The starting design is a 69-residue minibinder whose three helices lie against strands and loops of its target, the FMN reductase (NADH) RutF from Pseudomonadota.

Target sequence: MTITAINNAVTEVLPPVTPEQYRQGMSSLAAAVNVVTTTSPQGNAGFTATAVCSVSDNPATLLVCLNRSASVHEVFKNSTHLVINTLTSQHQSISNAFGGKAPMNERFKIGNWIESATGCPRLLDAAVSFDCVITDVKSVATHDVIFCQVVDIKQDPEADALLYYQRGYHSACKNA

Starting design: GETEKEKKKKAFVKKQFKKHPEMQKRVQEIYKELLENNGDKISPDKRKLMELYVKHGEEAAAELEAEKQ

Predicted complex (target, then binder):
């Protein structure tokens, strides 16, 4: 058996996971729920995201992933700033609205939105808001990975957290 | 001449500088540093957007200083 034949056999035995297998596996990965917001000459835009990850604390850097097929993609492609608004248990309706259950002109009618230090919509009672400068974007598969440097943070130390787990919403308990 | 998209972006950047002058100056400094030190490593589309932001921000800052006289 040649090296090439061994490599072919390994490939046939270990096929790529299917999208269904991947989604099922990811449903067990509990994630904080966020609404990502921006402003533009065309107005405010935002989308619900769980794919937010810290990259570095020096400089303060995070990433968020955005599906290129999302209606908001063109706005975010042309944006320089965004806010990550981390949701509480009281914000399920906001999560659903920004997740696609409401048209853009209705989304900001739900919740108390103020202007952030960079001029983007900030959810007043978010658990935390990260006011961000977009520093790069990489296209990967179906998504853009948006890299951001964090320039301002507003936190409510008394807030709980909204989680997405097993395809449903849950609340994080503050106490052990 | 400028396109309509460029005119709208220019007006938008100037509005943001008037509303949030110190934060927008900090953002401009971040972009200038990234362009100088890492410009070739940033995606071409994002680099162009950063360059336009810096250009329009410099114009906005000059206008704010002139208004202080």
């Amino acid at each position: 058996m040649t090296i090439t034949a061994i490599n072919n056999a390994v490939t046939e035995v270990l096929p790529p996971v299917t999208p269904e297998q991947y989604r099922q596996g990811m449903s067990s990965l509990a994630a904080a729920v966020n609404v990502v917001t921006t402003t533009s000459p065309q107005g405010n835009a935002g989308f619900t995201a769980t794919a937010v990850c810290s990259v570095s604390d020096n400089p303060a850097t995070l990433l968020v992933c955005l599906n290129r097929s999302a209606s908001v993609h063109e706005v975010f492609k042309n944006s320089t700033h965004l806010v990550i608004n981390t949701l509480t248990s009281q914000h399920q309706s906001i999560s659903n609205a920004f997740g696609g259950k409401a048209p853009m002109n209705e989304r900001f009618k739900i919740g108390n939105w103020i202007e952030s230090a960079t001029g983007c919509p900030r959810l007043l009672d978010a658990a935390v808001s990260f006011d961000c400068v977009i520093t790069d974007v990489k296209s990967v598969a179906t998504h853009d990975v948006i890299f951001c440097q964090v320039v301002d943070i507003k936190q409510d130390p008394e807030a709980d957290a909204l989680l997405y787990y097993q395809r449903g919403y849950h609340s994080a308990c503050k106490n052990a | 001449g400028e396109t309509e998209k460029e005119k709208k972006k220019k007006a938008f950047v100037k509005k943001q500088f008037k509303k949030h002058p110190e934060m927008q100056k900090r953002v401009q400094e971040i972009y200038k540093e990234l362009l100088e030190n890492n410009g070739d490593k940033i995606s071409p589309d994002k680099r162009k957007l950063m360059e336009l932001y810096v250009k329009h921000g410099e114009e906005a800052a000059a206008e704010l200083e002139a208004e202080k006289q």

At the centre, binder M23, V27, I30 and Y31 on helix 2 cover a surface that includes target H81, V133, Q149 and V151. On helix 1, binder F12 rests on target T39, S40 and P41. Binder residues 41 to 43 run alongside target D136 and K138, and helix 3 reaches target N78 through H81.

All structures and outcomes here are computed predictions, not measurements. Each trial makes substitutions in the best binder so far, called the parent sequence.

How would F12->S + R26->E change the binder's engagement with the target?

Result: Predicted engagement weakens greatly. Serine removes the ring that covers target T39 through P41, and glutamate reverses the charge of a residue that leans on target V151 and hydrogen-bonds to its backbone. The variant cannot be placed reliably, so its contacts are unknown, and neither substitution can be singled out.

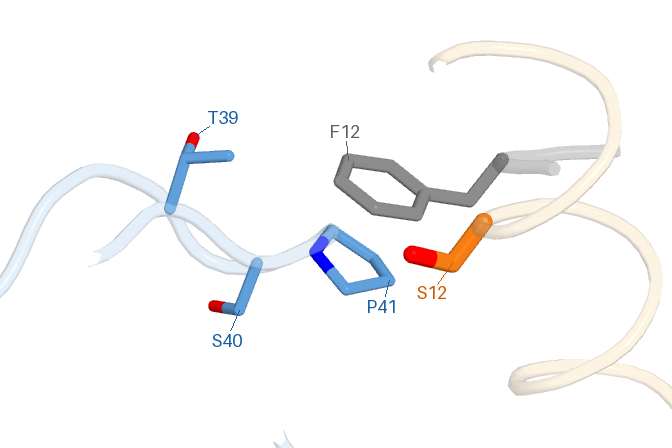
Binder F12->S beside target T39, S40 and P41, with the old side chain gray, the new one orange and the target's residues blue. Here and below, any dashes link polar atoms that lie close in one sampled model; the description keeps to bonds found in a majority of the models.

Does K48->A + E67->A sacrifice binding strength?

Result: Yes, predicted strength falls. Neither helix 3 position touches the target consistently, before or after. Binder V27 loses its contact with target H81, but the contacts offer no direct explanation.

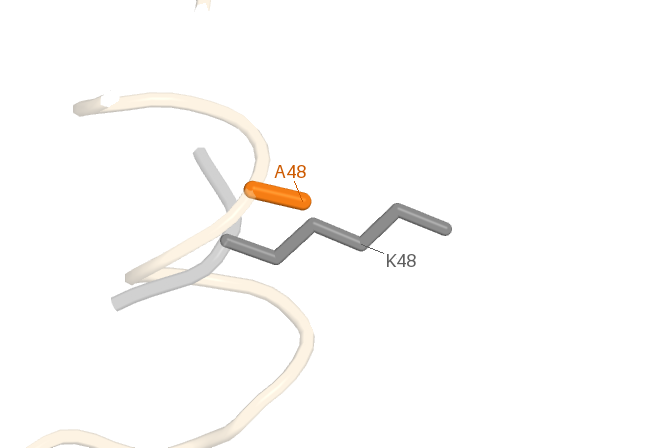
Binder K48->A, with no target residue near enough to draw.

What happens to binding when the binder carries K46->R?

Result: Binding is predicted to improve greatly, and this becomes the parent sequence. On helix 3, lysine hydrogen-bonds to the backbone of target S79 and lies against target I134. Arginine keeps both contacts, adding a bond to the backbone of target K77 and packing against target D136. Its broad guanidinium group can donate hydrogen bonds in several directions, which probably suits this stretch of backbone near an acidic residue.

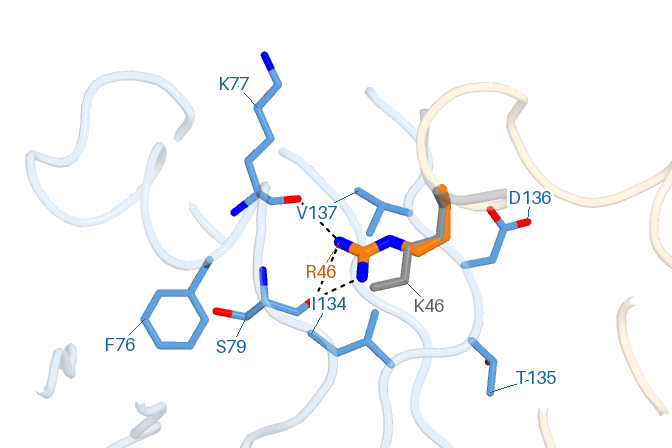
Binder K46->R among target K77, S79, I134 and D136.

Would K9->F + Y53->H compromise the binder's hold?

Result: Unlikely; the modelled hold tightens, and both substitutions enter the parent sequence. On helix 1, a lysine that by now only grazes target N78 gives way to a ring resting on target T80. On helix 3, histidine keeps tyrosine's contact with target T80 but loses target H81. The new nonpolar packing may outweigh that loss, though the two effects are not separated.

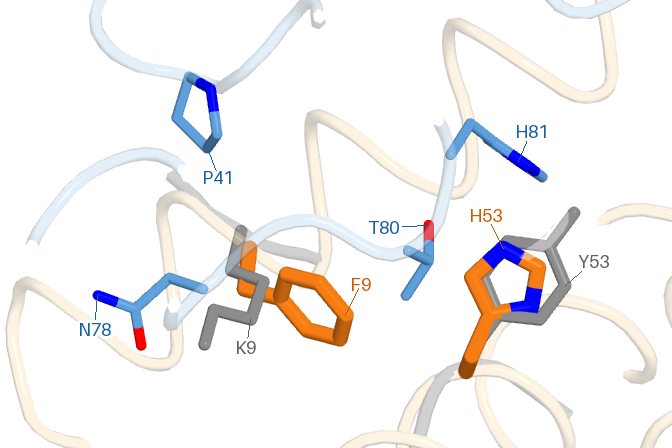
Binder K9->F + Y53->H near target P41, N78, T80 and H81.

Is it fair to say that F9->I + V27->T outperforms the parent sequence?

Result: No, predicted performance is on par, and the parent stays. Isoleucine gives up target T80 and merely brushes target P41. Threonine, similar in shape to valine, keeps the packing against target H81 and V133 and adds a hydrogen bond to that histidine. A gain and a loss may be cancelling.

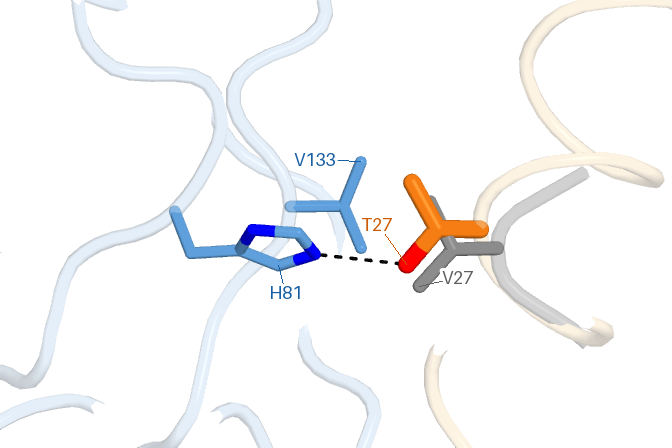
Binder V27->T beside target H81 and V133.

How would F9->L + I42->L alter engagement?

Result: Computed engagement weakens. Leucine at binder position 9 also loses target T80, while leucine in the loop at position 42 still meets target D136. Either the missing ring or the altered branching in the loop could be responsible.

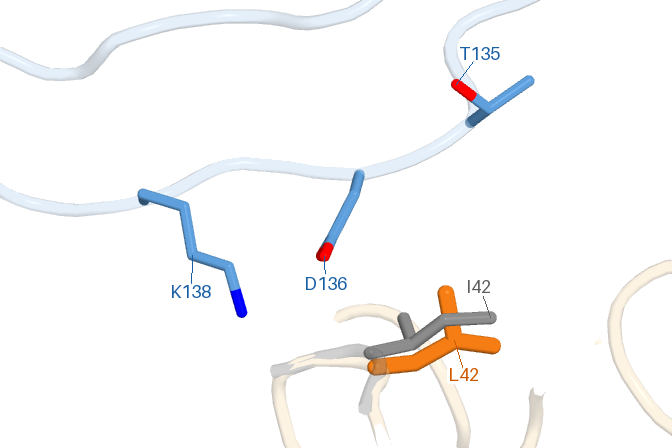
Binder I42->L near target T135, D136 and K138.

Does L64->Q cost any binding strength?

Result: No, predicted strength is about the same, and the parent sequence stands. Neither side chain makes a lasting target contact from this helix 3 position, which probably explains why a polar replacement is tolerated.

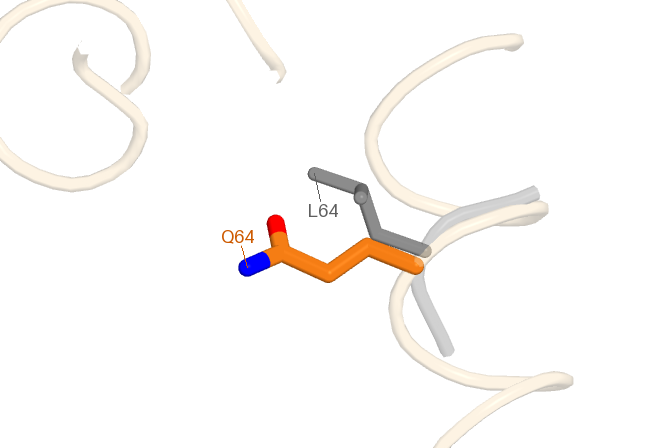
Binder L64->Q, with no target residue within drawing range.

What becomes of binding with Y31->W + S43->T?

Result: Binding is expected to deteriorate. Binder Y31 hydrogen-bonds to the backbones of both target T80 and I134. Tryptophan retains the packing but loses the bond to target T80. Threonine reproduces serine's bonds to target D136 and V137, so the broken tyrosine bridge is the likelier cause, though it is not tested alone.

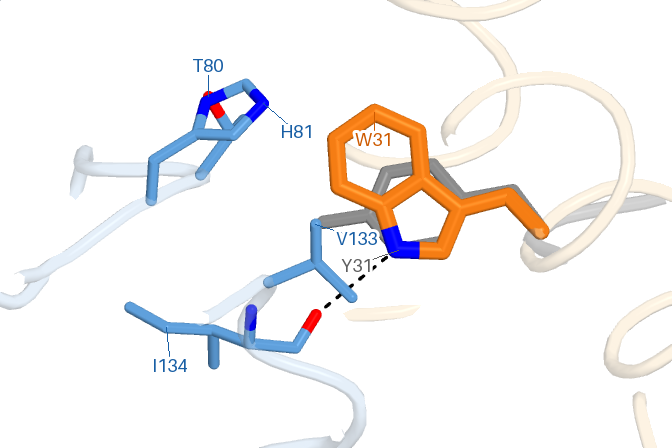
Binder Y31->W among target T80, H81, V133 and I134.

Would Q16->G loosen the hold on the target?

Result: Unlikely; the predicted hold stays about level, and the parent is kept. Glycine removes a hydrogen bond from helix 1 to the backbone of target T118, suggesting that this bond contributes little.

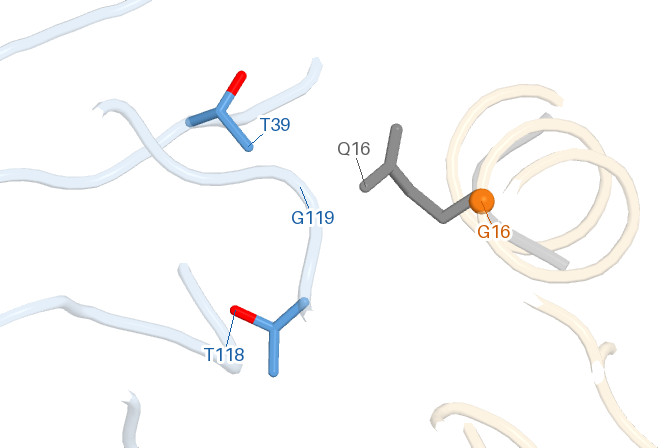
Binder Q16->G near target T39, T118 and G119.

Can we say that F9->S + I42->V binds better than the parent sequence?

Result: No, it is predicted to underperform. Serine loses the ring's contact with target T80, and valine only skims target T135 and D136, where isoleucine sits against the aspartate. Both side chains shrink, so reduced packing is a plausible cause.

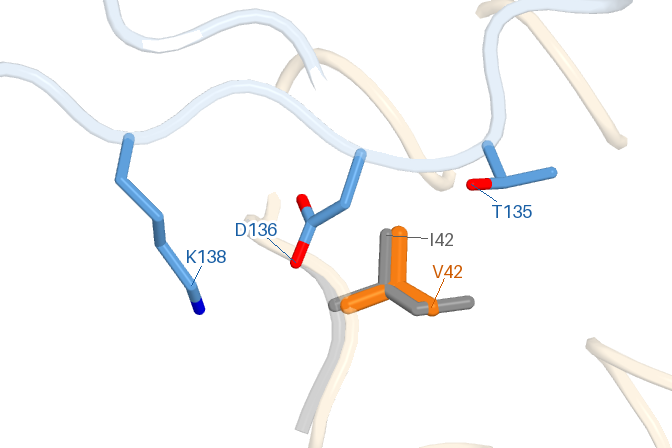
Binder I42->V near target T135, D136 and K138.

How would K41->G + R46->E affect engagement?

Result: Modelled engagement weakens sharply. Glycine preserves the hydrogen bond to target K138, which is made by the binder's backbone. Glutamate, however, loses arginine's bonds to the backbone of target K77 and S79 and sets a negative charge against target D136. Lost donors and charge repulsion probably account for much of the drop, although glycine may also loosen the end of helix 2.

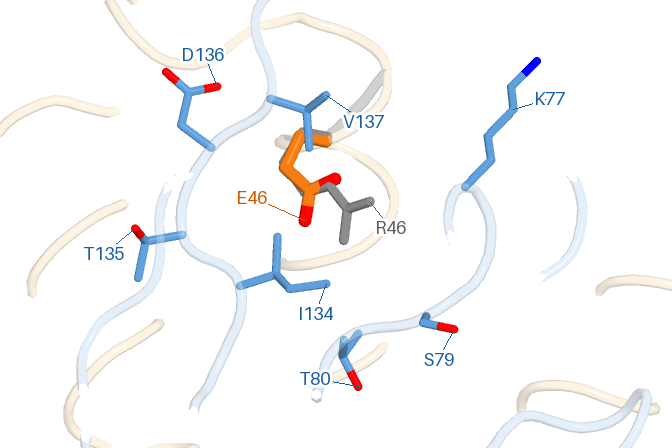
Binder R46->E among target K77, S79, D136 and V137.

Does F12->Y + I42->L sacrifice binding strength?

Result: Yes, computed strength declines. Tyrosine keeps phenylalanine's packing and adds a bond to the backbone of target T39, while leucine still touches target D136. These contacts do not explain the loss. I42->L has now appeared in two poorer variants, which casts suspicion on it without isolating it.

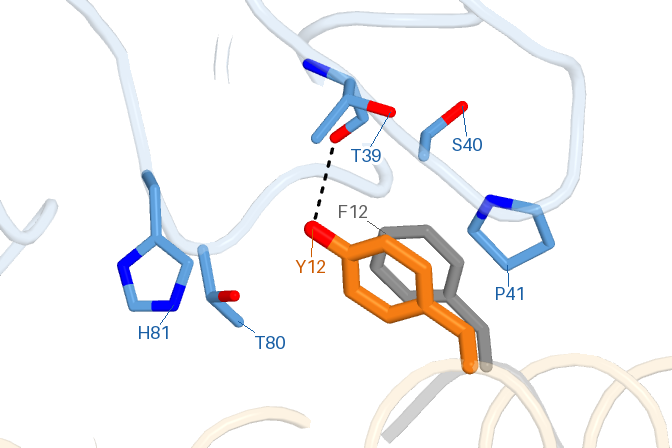
Binder F12->Y near target T39, S40, P41, T80 and H81.

What happens to binding when the binder carries I42->L + R46->Q?

Result: Predicted binding deteriorates greatly. Glutamine still bonds to the backbone of target K77 and S79, but its packing moves from target I134 and D136 to N78 and T80. Binder L42 has no stable contact, binder K41 loses its bond to target K138, and binder F9 leaves target T80. The binder seems to slip off the strand, so the hydrogen bonds at position 46 appear insufficient by themselves.

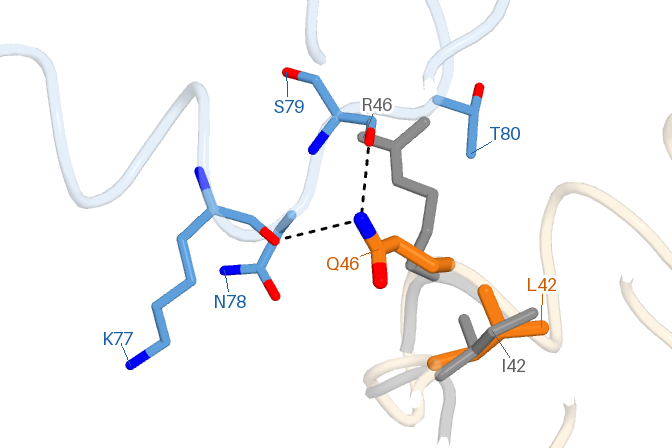
Binder I42->L + R46->Q near target K77, N78, S79 and T80, with the old binder laid onto the new pose.

Would F12->I compromise the hold?

Result: Unlikely; the computed hold is much the same, and the parent remains. Isoleucine loses target T39 but still covers target S40 and P41, while binder K5 and K8 pick up contacts with target N78 and P41, respectively. A ring is apparently not essential here.

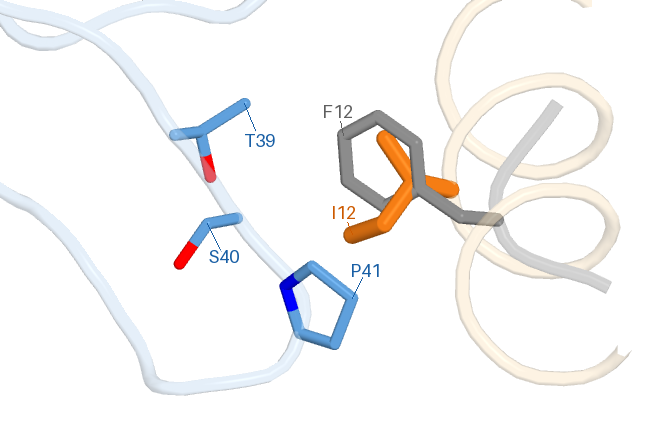
Binder F12->I beside target T39, S40 and P41.

Is it accurate to say that F12->L + I30->Q outperforms the parent sequence?

Result: No, it is predicted to fall far short. Leucine touches target S40 and P41 just as the tolerated isoleucine does, which points tentatively to binder position 30. There, glutamine trades packing against target Q149 for a hydrogen bond to it. That bond may not repay the cost of taking an amide out of water and losing a nonpolar contact.

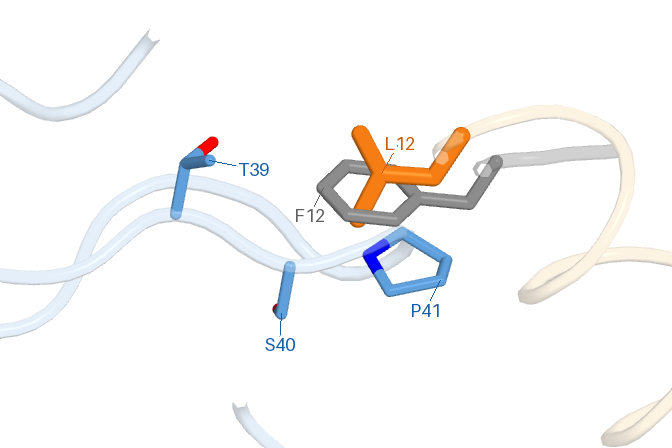
Binder F12->L beside target T39, S40 and P41.

How would V27->T + H53->Y change engagement with the target?

Result: Predicted engagement strengthens, and both substitutions are kept. Threonine again adds a hydrogen bond to target H81 without giving up valine's packing, and the restored tyrosine reaches target H81 as well as T80. Binder I30 also gains contact with target V133. The two substitutions may cooperate around the target histidine, but their shares are unknown.

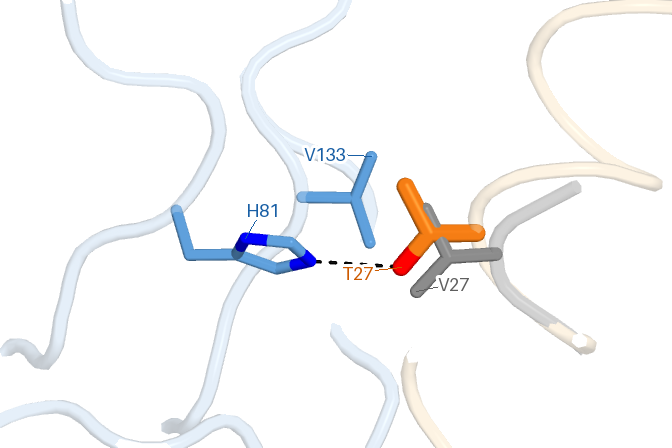
Binder V27->T with target H81 and V133.

This last variant is the best overall. It differs from the starting design by K9->F + V27->T + K46->R and is predicted to bind far better, with a confidently modelled interface.

Final design: GETEKEKKFKAFVKKQFKKHPEMQKRTQEIYKELLENNGDKISPDRRKLMELYVKHGEEAAAELEAEKQ

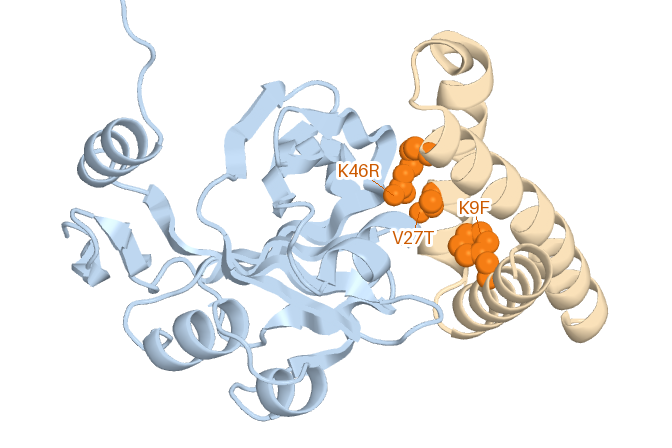
The whole final complex, with the target pale blue, the binder pale orange and the side chains that differ from the start as orange spheres.

So what does this target want from a binder? Most clearly, the predictions favor arginine at binder position 46, joining the backbone of target K77 and S79 to the strand bearing target I134 and D136. Paired substitutions, which give less certain evidence, favor binder Y31 bridging the backbones of target T80 and I134, and nonpolar isoleucines at binder positions 30 and 42. Around target T80 and H81, they favor aromatic binder residues F9 and Y53 together with the small, hydrogen-bonding T27. Binder position 12 accepts either phenylalanine or isoleucine, and positions 16 and 64 tolerate the replacements tried.

The predictions disfavor variants with glutamate or glutamine at binder position 46, glutamine at 30, tryptophan at 31, or leucine or valine at 42. They also disfavor F12->S + R26->E and, even without steady target contacts, K48->A + E67->A. In the variants that come out ahead, new hydrogen bonds at the substituted positions come on top of the existing packing and do not replace it.